# A minibinder against dTDP-4-dehydrorhamnose 3,5-epimerase

The target, a bacterial dTDP-4-dehydrorhamnose 3,5-epimerase: MIFRNTIFEGAKLIDVERHADARGMFGRVFCAEEFRAQGLPDTFVQQNISVSARRGTLRGMHYQVAPHAEAKLVRCTRGAIIDVILDLRPESSTFMQWAGFELTAENLTQLLVPQGFAHGFQTLADDTEVNYLVSYPYTPAAERGVRWDDPVAAISWPMVPTEMSDKDRNWPDLDV

The starting binder, 64 residues long: MYEVRTREEAERILEEFISQGYREIDVVLESPDEEILANMKIDEEKLLEFMKEYDEVSIKARRR

Here is the predicted structure of the unmutated complex.
Amino acid sequence: MIFRNTIFEGAKLIDVERHADARGMFGRVFCAEEFRAQGLPDTFVQQNISVSARRGTLRGMHYQVAPHAEAKLVRCTRGAIIDVILDLRPESSTFMQWAGFELTAENLTQLLVPQGFAHGFQTLADDTEVNYLVSYPYTPAAERGVRWDDPVAAISWPMVPTEMSDKDRNWPDLDV
Amino acid sequence: MYEVRTREEAERILEEFISQGYREIDVVLESPDEEILANMKIDEEKLLEFMKEYDEVSIKARRR
């Protein structure tokens, strides 16, 4: 695997080293030893899949509060997304900064989202499938969110959301 | 958005943003198979690093 820095300490882009032959390709998408060598979280306890029917579907922004915070390893397995993270770590040099990363079935790029980030994505194609690992179980009582159009975060999404849950529409304004 | 291709362009455009009171920029980083959008504090050295890593880099000033 090839690890690339982002503007955020602890958040990494991860590229697949592809080994192609007449059958297609093989590539490793997770290795605990390689993650540990990079100083990244190397233990994940749940794996989730989402399938979104409409292009422009927006999910997020989500995080869990300590002591139930999670790191996420995210990839797009069908279609394409812009995956957005917002740094909520109060002592971070990048506090309240955000970035969006194009993750696609074609590029197979993964994003490692550290603890302390809000996470969401918007689909760029119909029938988009996202796979992700988390380092801590889904804990509803610890779940918090940032609304996609929060005026302080001021995230630039590529399109107006075409589908979104009521919960995601109604996250409170950030208190900053 | 301003596409920045040289160190001189980056310096000129960031100086103009700073002179107008901006502290942050939106950045678009492009290569053939990915696009990255970022909101960041103005940082010329980081911008120059992006210009070496990506095929196209574009910036816009942002007010909070």

The site centred on the target strand running from Met96 to Glu102. The binder's second strand lay alongside it, with Glu35, Leu37 and Asn39 making backbone hydrogen bonds to target Glu102, Gly100 and Trp98, respectively. Target Arg4, on another strand, and several target loops surrounded this pairing.

Every structure and effect described here came from computational prediction rather than measurement. Each mutant was compared with its parent, the best design up to that point.

## The paired strand and its surroundings

With K60R, the binder was predicted to bind about as tightly as the parent. Neither lysine nor arginine at this third-strand position made a lasting contact with the target, and Lys60 stayed.

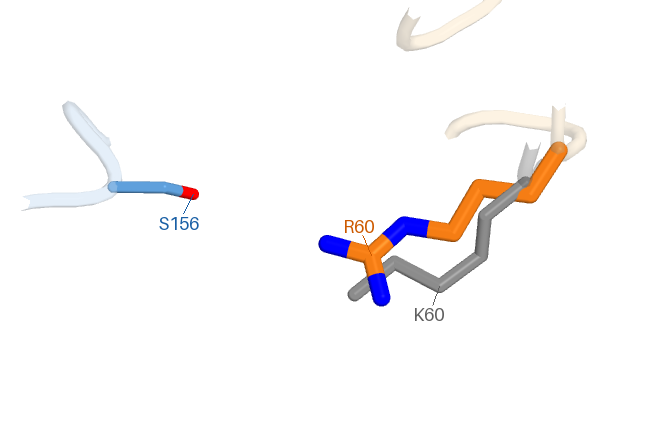
K60R is shown near target Ser156, with the old side chain gray, the new one orange and the target's residues blue. Dashes in these pictures mark polar contacts in a single prediction; the text follows the consensus of the predictions, so the two can differ.

Next came L37S, which raised the predicted affinity. Serine kept the backbone bond to target Gly100 but gave up leucine's packing against Trp98, so the contacts did not explain the gain. This mutant became the parent.

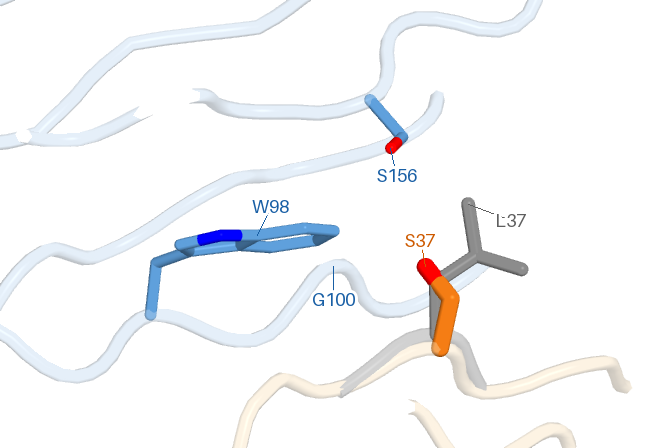
L37S is shown with target Trp98, Gly100 and Ser156.

Carrying A38G, the design was predicted to be a weaker binder than the parent. Ala38 had rested against target Ala99, whereas glycine only grazed Trp98 and Ala99. Removing the methyl group probably cost packing and made the strand more flexible.

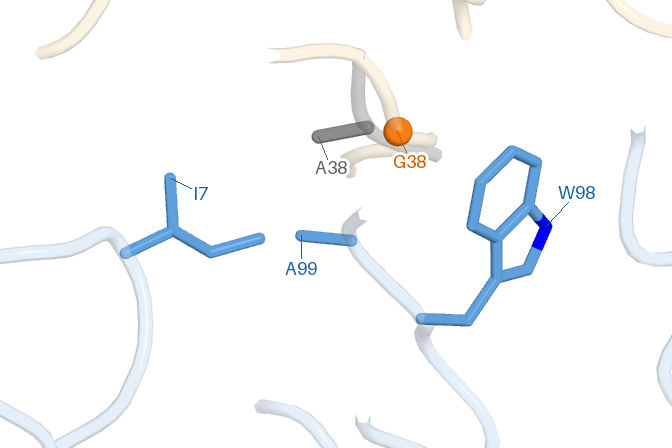
A38G is shown with target Ile7, Trp98 and Ala99.

The sequence containing E34G was predicted to bind far more loosely. The salt bridge from Glu34 to target Arg4 disappeared, as did a hydrogen bond from binder Tyr54 to the same arginine. Glycine has no side chain to answer that positive charge, which likely contributed to the drop.

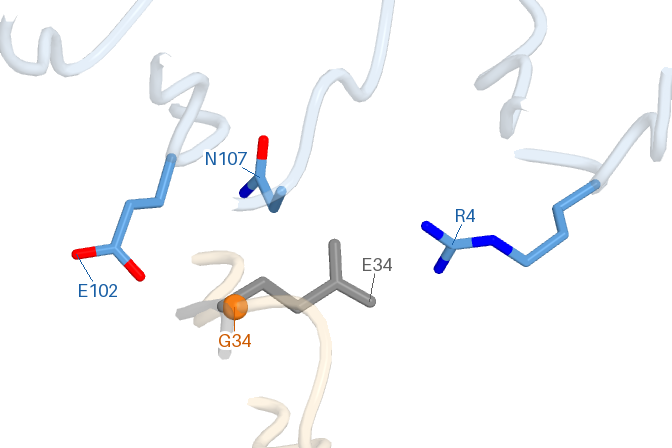
E34G is shown with target Arg4, Glu102 and Asn107.

## Beside target Trp98

With N39Y, the modelled binder held the target much less tightly. Asn39 had both paired with the backbone of target Trp98 and packed against that residue. The mutant could not be placed reliably, so crowding by the larger ring was only a possible cause.

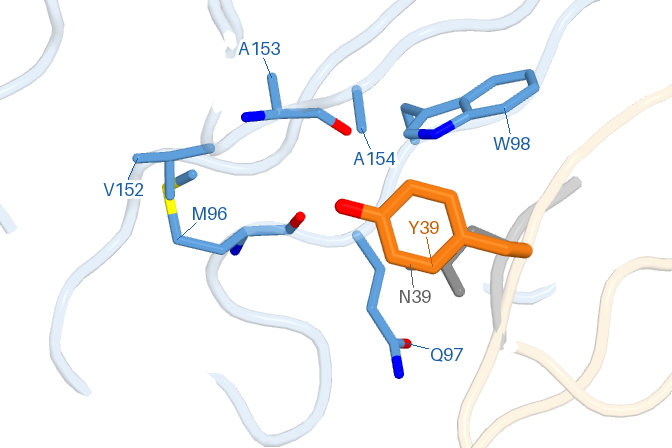
N39Y is laid onto the parent's pose, near target Met96, Gln97, Trp98 and Ala154.

N39M, at the same position, lowered the predicted affinity sharply. The binder adopted a different pose, in which Met39 touched target Ile82, Trp98 and Gly100 and paired its backbone with Gly100 instead of Trp98. The long hydrophobic side chain may have favored a shifted alignment of the strands.

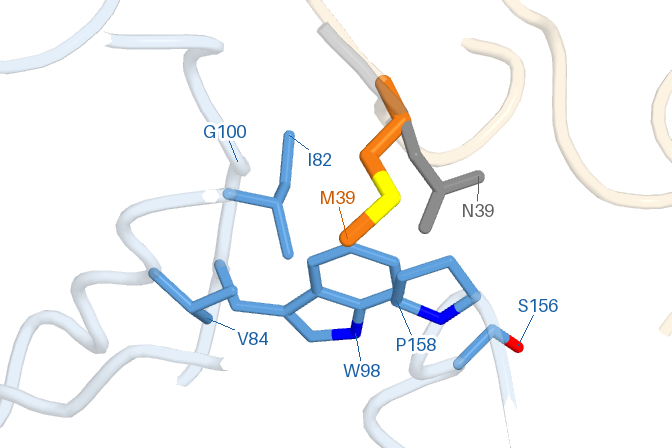
N39M is shown with the parent laid onto the new pose, near target Ile82, Trp98 and Gly100.

## Around target Phe101, Glu102 and Arg4

Carrying I36V, the binder was about equal to the parent in predicted strength. Valine, also hydrophobic and branched at its beta carbon, lay against target Phe101 as isoleucine had. Ile36 was retained.

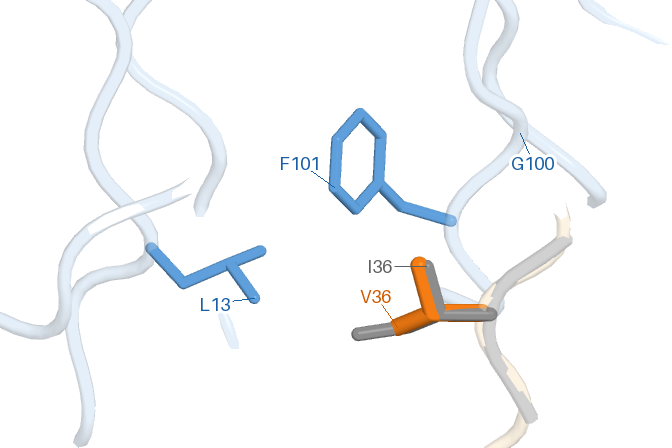
I36V is shown with target Leu13, Gly100 and Phe101.

The sequence containing E34D was computed to bind more loosely. Aspartate still formed the salt bridge with target Arg4, but neighboring binder Asp33 stopped packing against target Asn107. The shorter side chain may have reached Arg4 only by straining the local fit, and added contacts at binder Asn39 did not compensate.

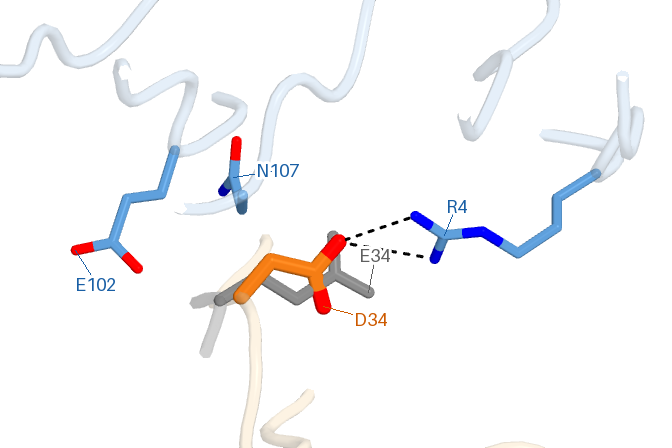
E34D is shown with target Arg4, Glu102 and Asn107.

With E35I+E53D+R62K, the binder was predicted to bind more tightly. Ile35 kept the backbone bonds to target Glu102 and added packing against it, while removing a negative charge from beside that acid. Asp53 lost a marginal contact with target Arg4, and Lys62 bonded to the backbone of target Ala154 as arginine had. Ile35 was a plausible contributor, but no mutant isolated it. All three mutations passed into the new parent.

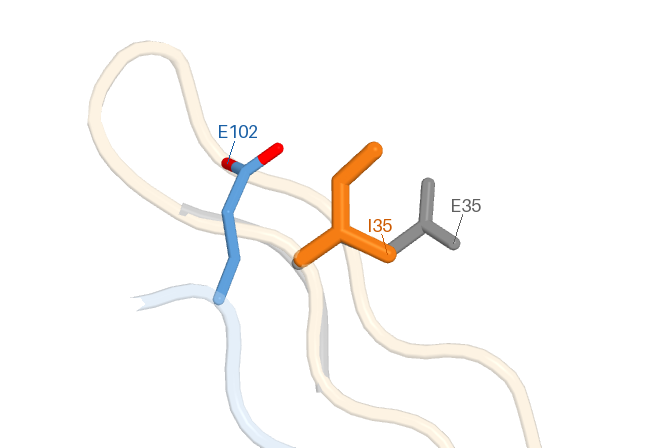
E35I is shown with target Glu102.

The combination I36P+A38G+F50Y greatly lowered the predicted affinity. In the parent, these positions met target Phe101, Ala99 and, faintly, Ile7; the mutant had no dependable placement. Proline and glycine both tend to destabilize strands, although the separate effects could not be told apart.

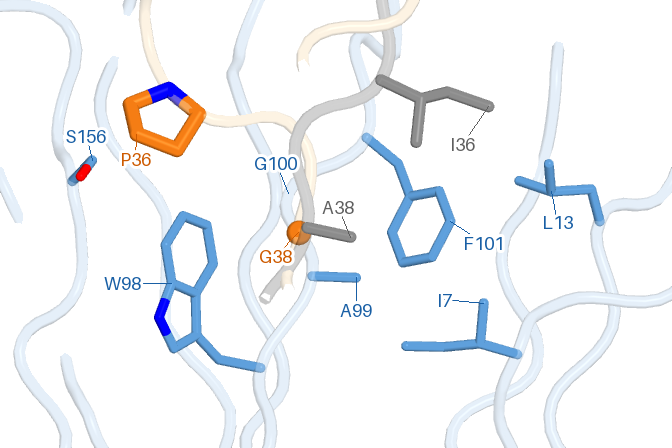
I36P+A38G is shown with the mutant laid onto the parent's pose, near target Ile7, Ala99 and Phe101.

Carrying E34K, the design was expected to be a far weaker binder. Lys34 found a salt bridge with target Asp15 and contacts with Thr109, but the bridge to Arg4 was gone, as was the packing of binder Ile35 against target Glu102. One salt bridge apparently could not stand in for another.

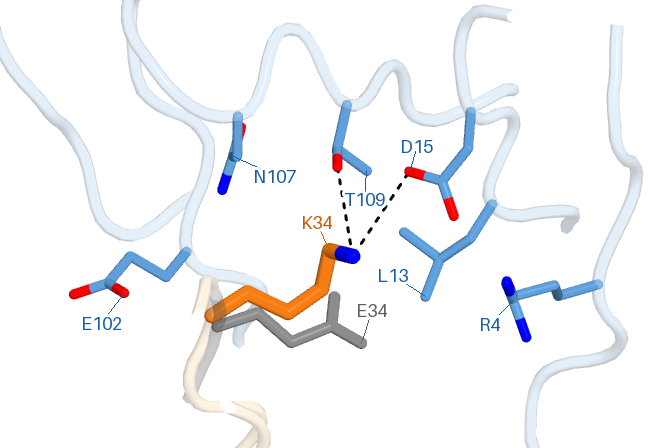
E34K is shown with target Arg4, Asp15 and Thr109.

## Along the strand and out to the target loops

The sequence containing A38G+K41P+E44L bound much more loosely in the prediction, with no trustworthy pose. Ala38 had touched target Ala99 and Lys41 had bonded to the backbone of target Ser93, while Glu44 had no regular partner. A38G had already been unfavorable alone, and proline may have disturbed the strand further.

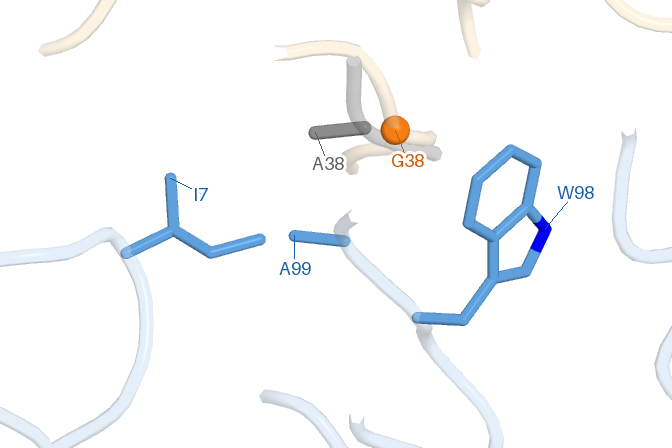
A38G is shown beside target Ile7, Trp98 and Ala99.

With D26N+D33N+E34M, the modelled binder bound less tightly. Asn26 still only brushed target Trp98 and Ser156, and Asn33 kept its backbone bond to Asn107. Met34 lay against target Thr109 instead of bridging to Arg4, and binder Ile35 lost a hydrogen bond to target Glu102. The missing acid at position 34 was the likeliest cause.

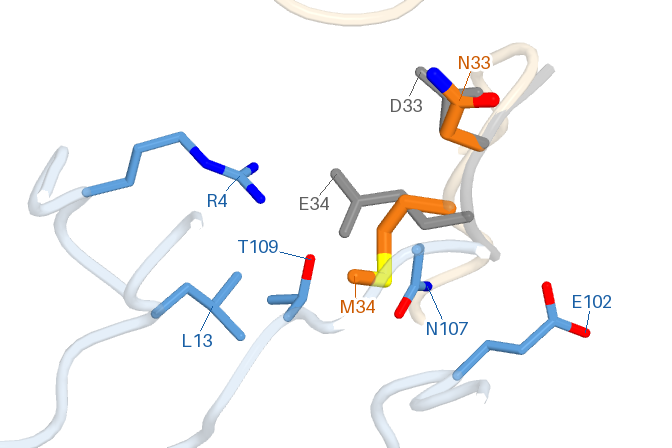
D33N+E34M is shown with target Arg4, Asn107 and Thr109.

I35R+S37L+K62R left the predicted affinity about where it was. Arg35 added a salt bridge to target Glu102, Arg62 added a hydrogen bond to target Ser156, and Leu37 packed against target Trp98, as Ser37 also did in this parent. Extra contacts thus brought no net gain, though opposing effects may have cancelled. The parent was kept.

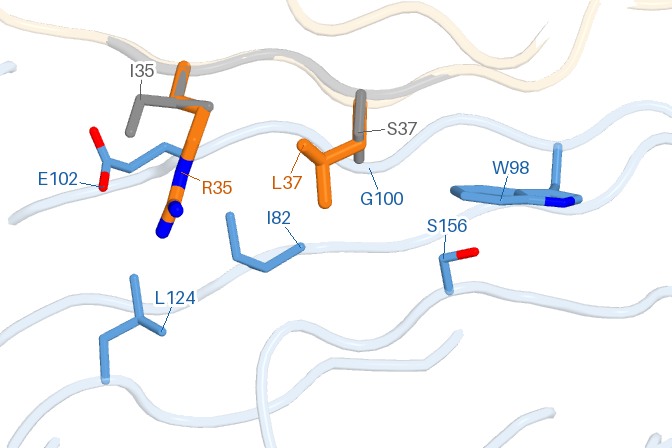
I35R+S37L is shown with target Trp98, Gly100 and Glu102.

Carrying N39Y, this time on the newer parent, the design was predicted to be a much weaker binder. Tyr39 kept the backbone pairing and packed against target Gln97 and Trp98. However, binder Ile35 and Ser37 lost their packing, and Lys41 exchanged its bond to target Ser93 for one to Gln97. Fitting the ring in seemed to disturb contacts all along the strand.

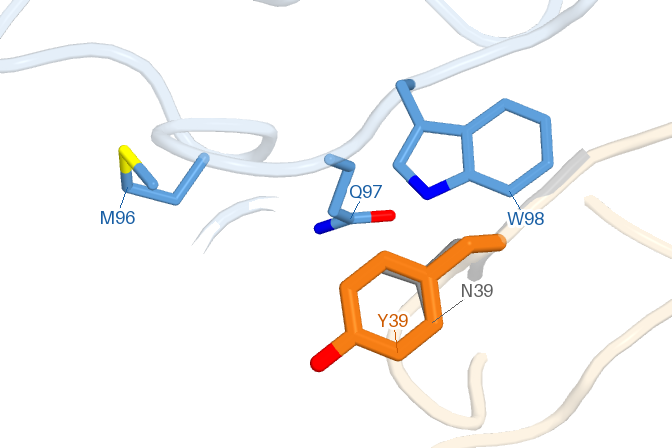
N39Y is shown with target Met96, Gln97 and Trp98.

The sequence containing D26W+I36S+A38L was computed to bind far more loosely. No convincing complex emerged, so any explanation was tentative. Serine removed a hydrophobic partner for target Phe101, leucine may have been too large beside Ala99, and tryptophan added bulk near Trp98 and Ser156.

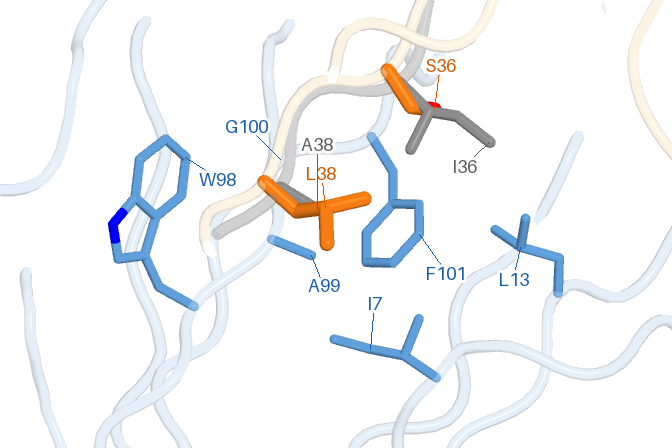
I36S+A38L is shown with target Ile7, Leu13, Ala99 and Phe101.

With D33N+E34Q+K41R, the binder was predicted to bind much less tightly. Asn33 and Arg41 preserved the bonds to target Asn107 and Ser93. Gln34 hydrogen-bonded to target Arg4 and the Glu102 backbone but could form no salt bridge. Because glutamine has glutamate's length without its charge, this suggested that the charge mattered, although the other mutations may have contributed.

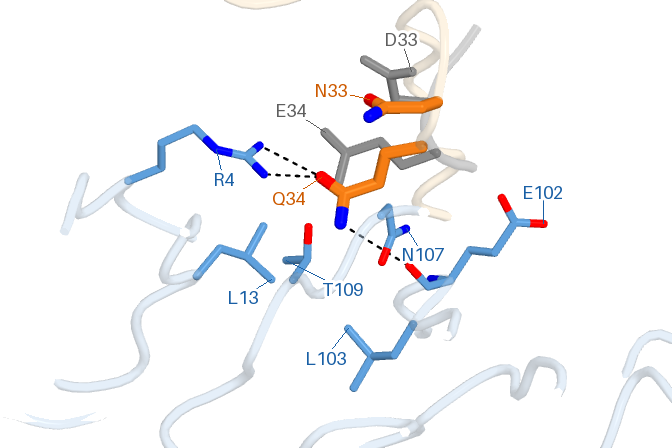
D33N+E34Q is shown with target Arg4, Glu102 and Asn107.

I35T neither raised nor lowered the predicted affinity appreciably. Threonine kept isoleucine's backbone bonds and packing with target Glu102 and added a hydrogen bond to it. The position seemed to accept polar and nonpolar side chains alike, and Ile35 stayed.

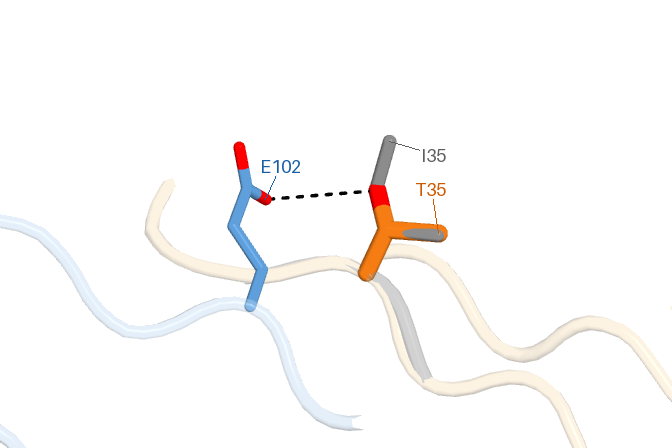
I35T is shown with target Glu102.

Carrying E34D+S37I+R64H, the design was expected to be a far weaker binder. Asp34 still bridged to target Arg4, and Ile37 packed against target Trp98 and Gly100. His64, however, lost arginine's bonds to the backbones of target Met96 and Val152, and binder Ile35 no longer packed against Glu102. E34D had been unfavorable alone, and these losses may have compounded it.

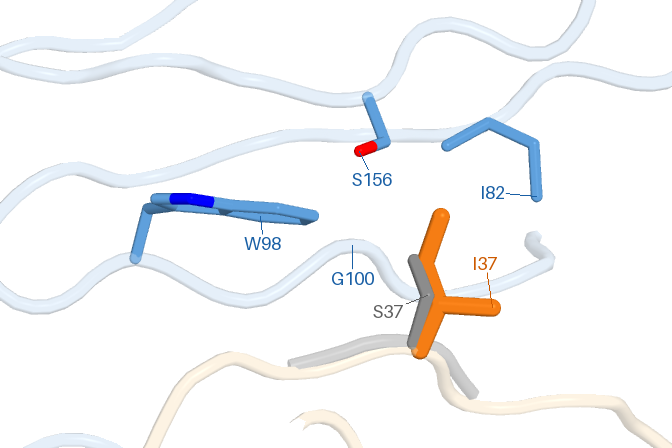
S37I is shown with target Ile82, Trp98, Gly100 and Ser156.

## The whole interface

The best design carried E35I+L37S+E53D+R62K. It was predicted to bind far better than the starting binder, and its interface was modelled with confidence.

Its sequence: MYEVRTREEAERILEEFISQGYREIDVVLESPDEIISANMKIDEEKLLEFMKDYDEVSIKAKRR

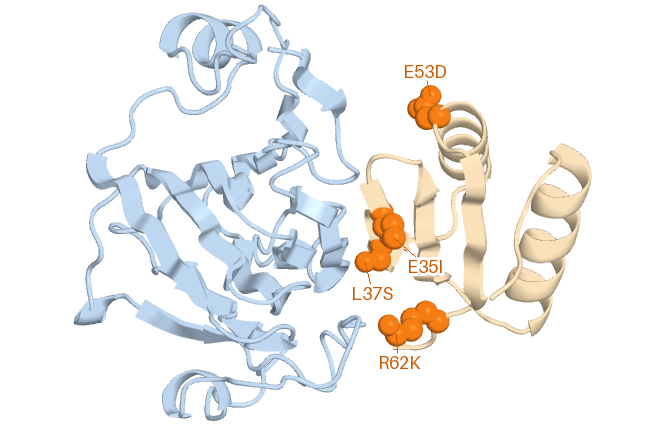
The final complex is shown with the target pale blue, the binder pale orange and the side chains that differ from the start as orange spheres.

The predictions favored a binder strand whose backbone paired, at positions 35, 37 and 39, with target Glu102, Gly100 and Trp98. The clearest side-chain preferences were glutamate at 34, apparently for both its charge and its reach toward target Arg4, and asparagine at 39 beside Trp98. Position 36 suited isoleucine or valine against target Phe101, and position 38 suited alanine against Ala99. Position 35 accepted isoleucine or threonine, and arginine in one combination. At 37, serine outperformed leucine when changed alone. Basic residues at 41, 62 and 64 supplied hydrogen bonds to the target backbone, though their individual worth was not isolated.

The predictions argued against replacing Glu34, even with aspartate, and against tyrosine or methionine at 39, glycine at 38, and combinations that put proline into the paired strand.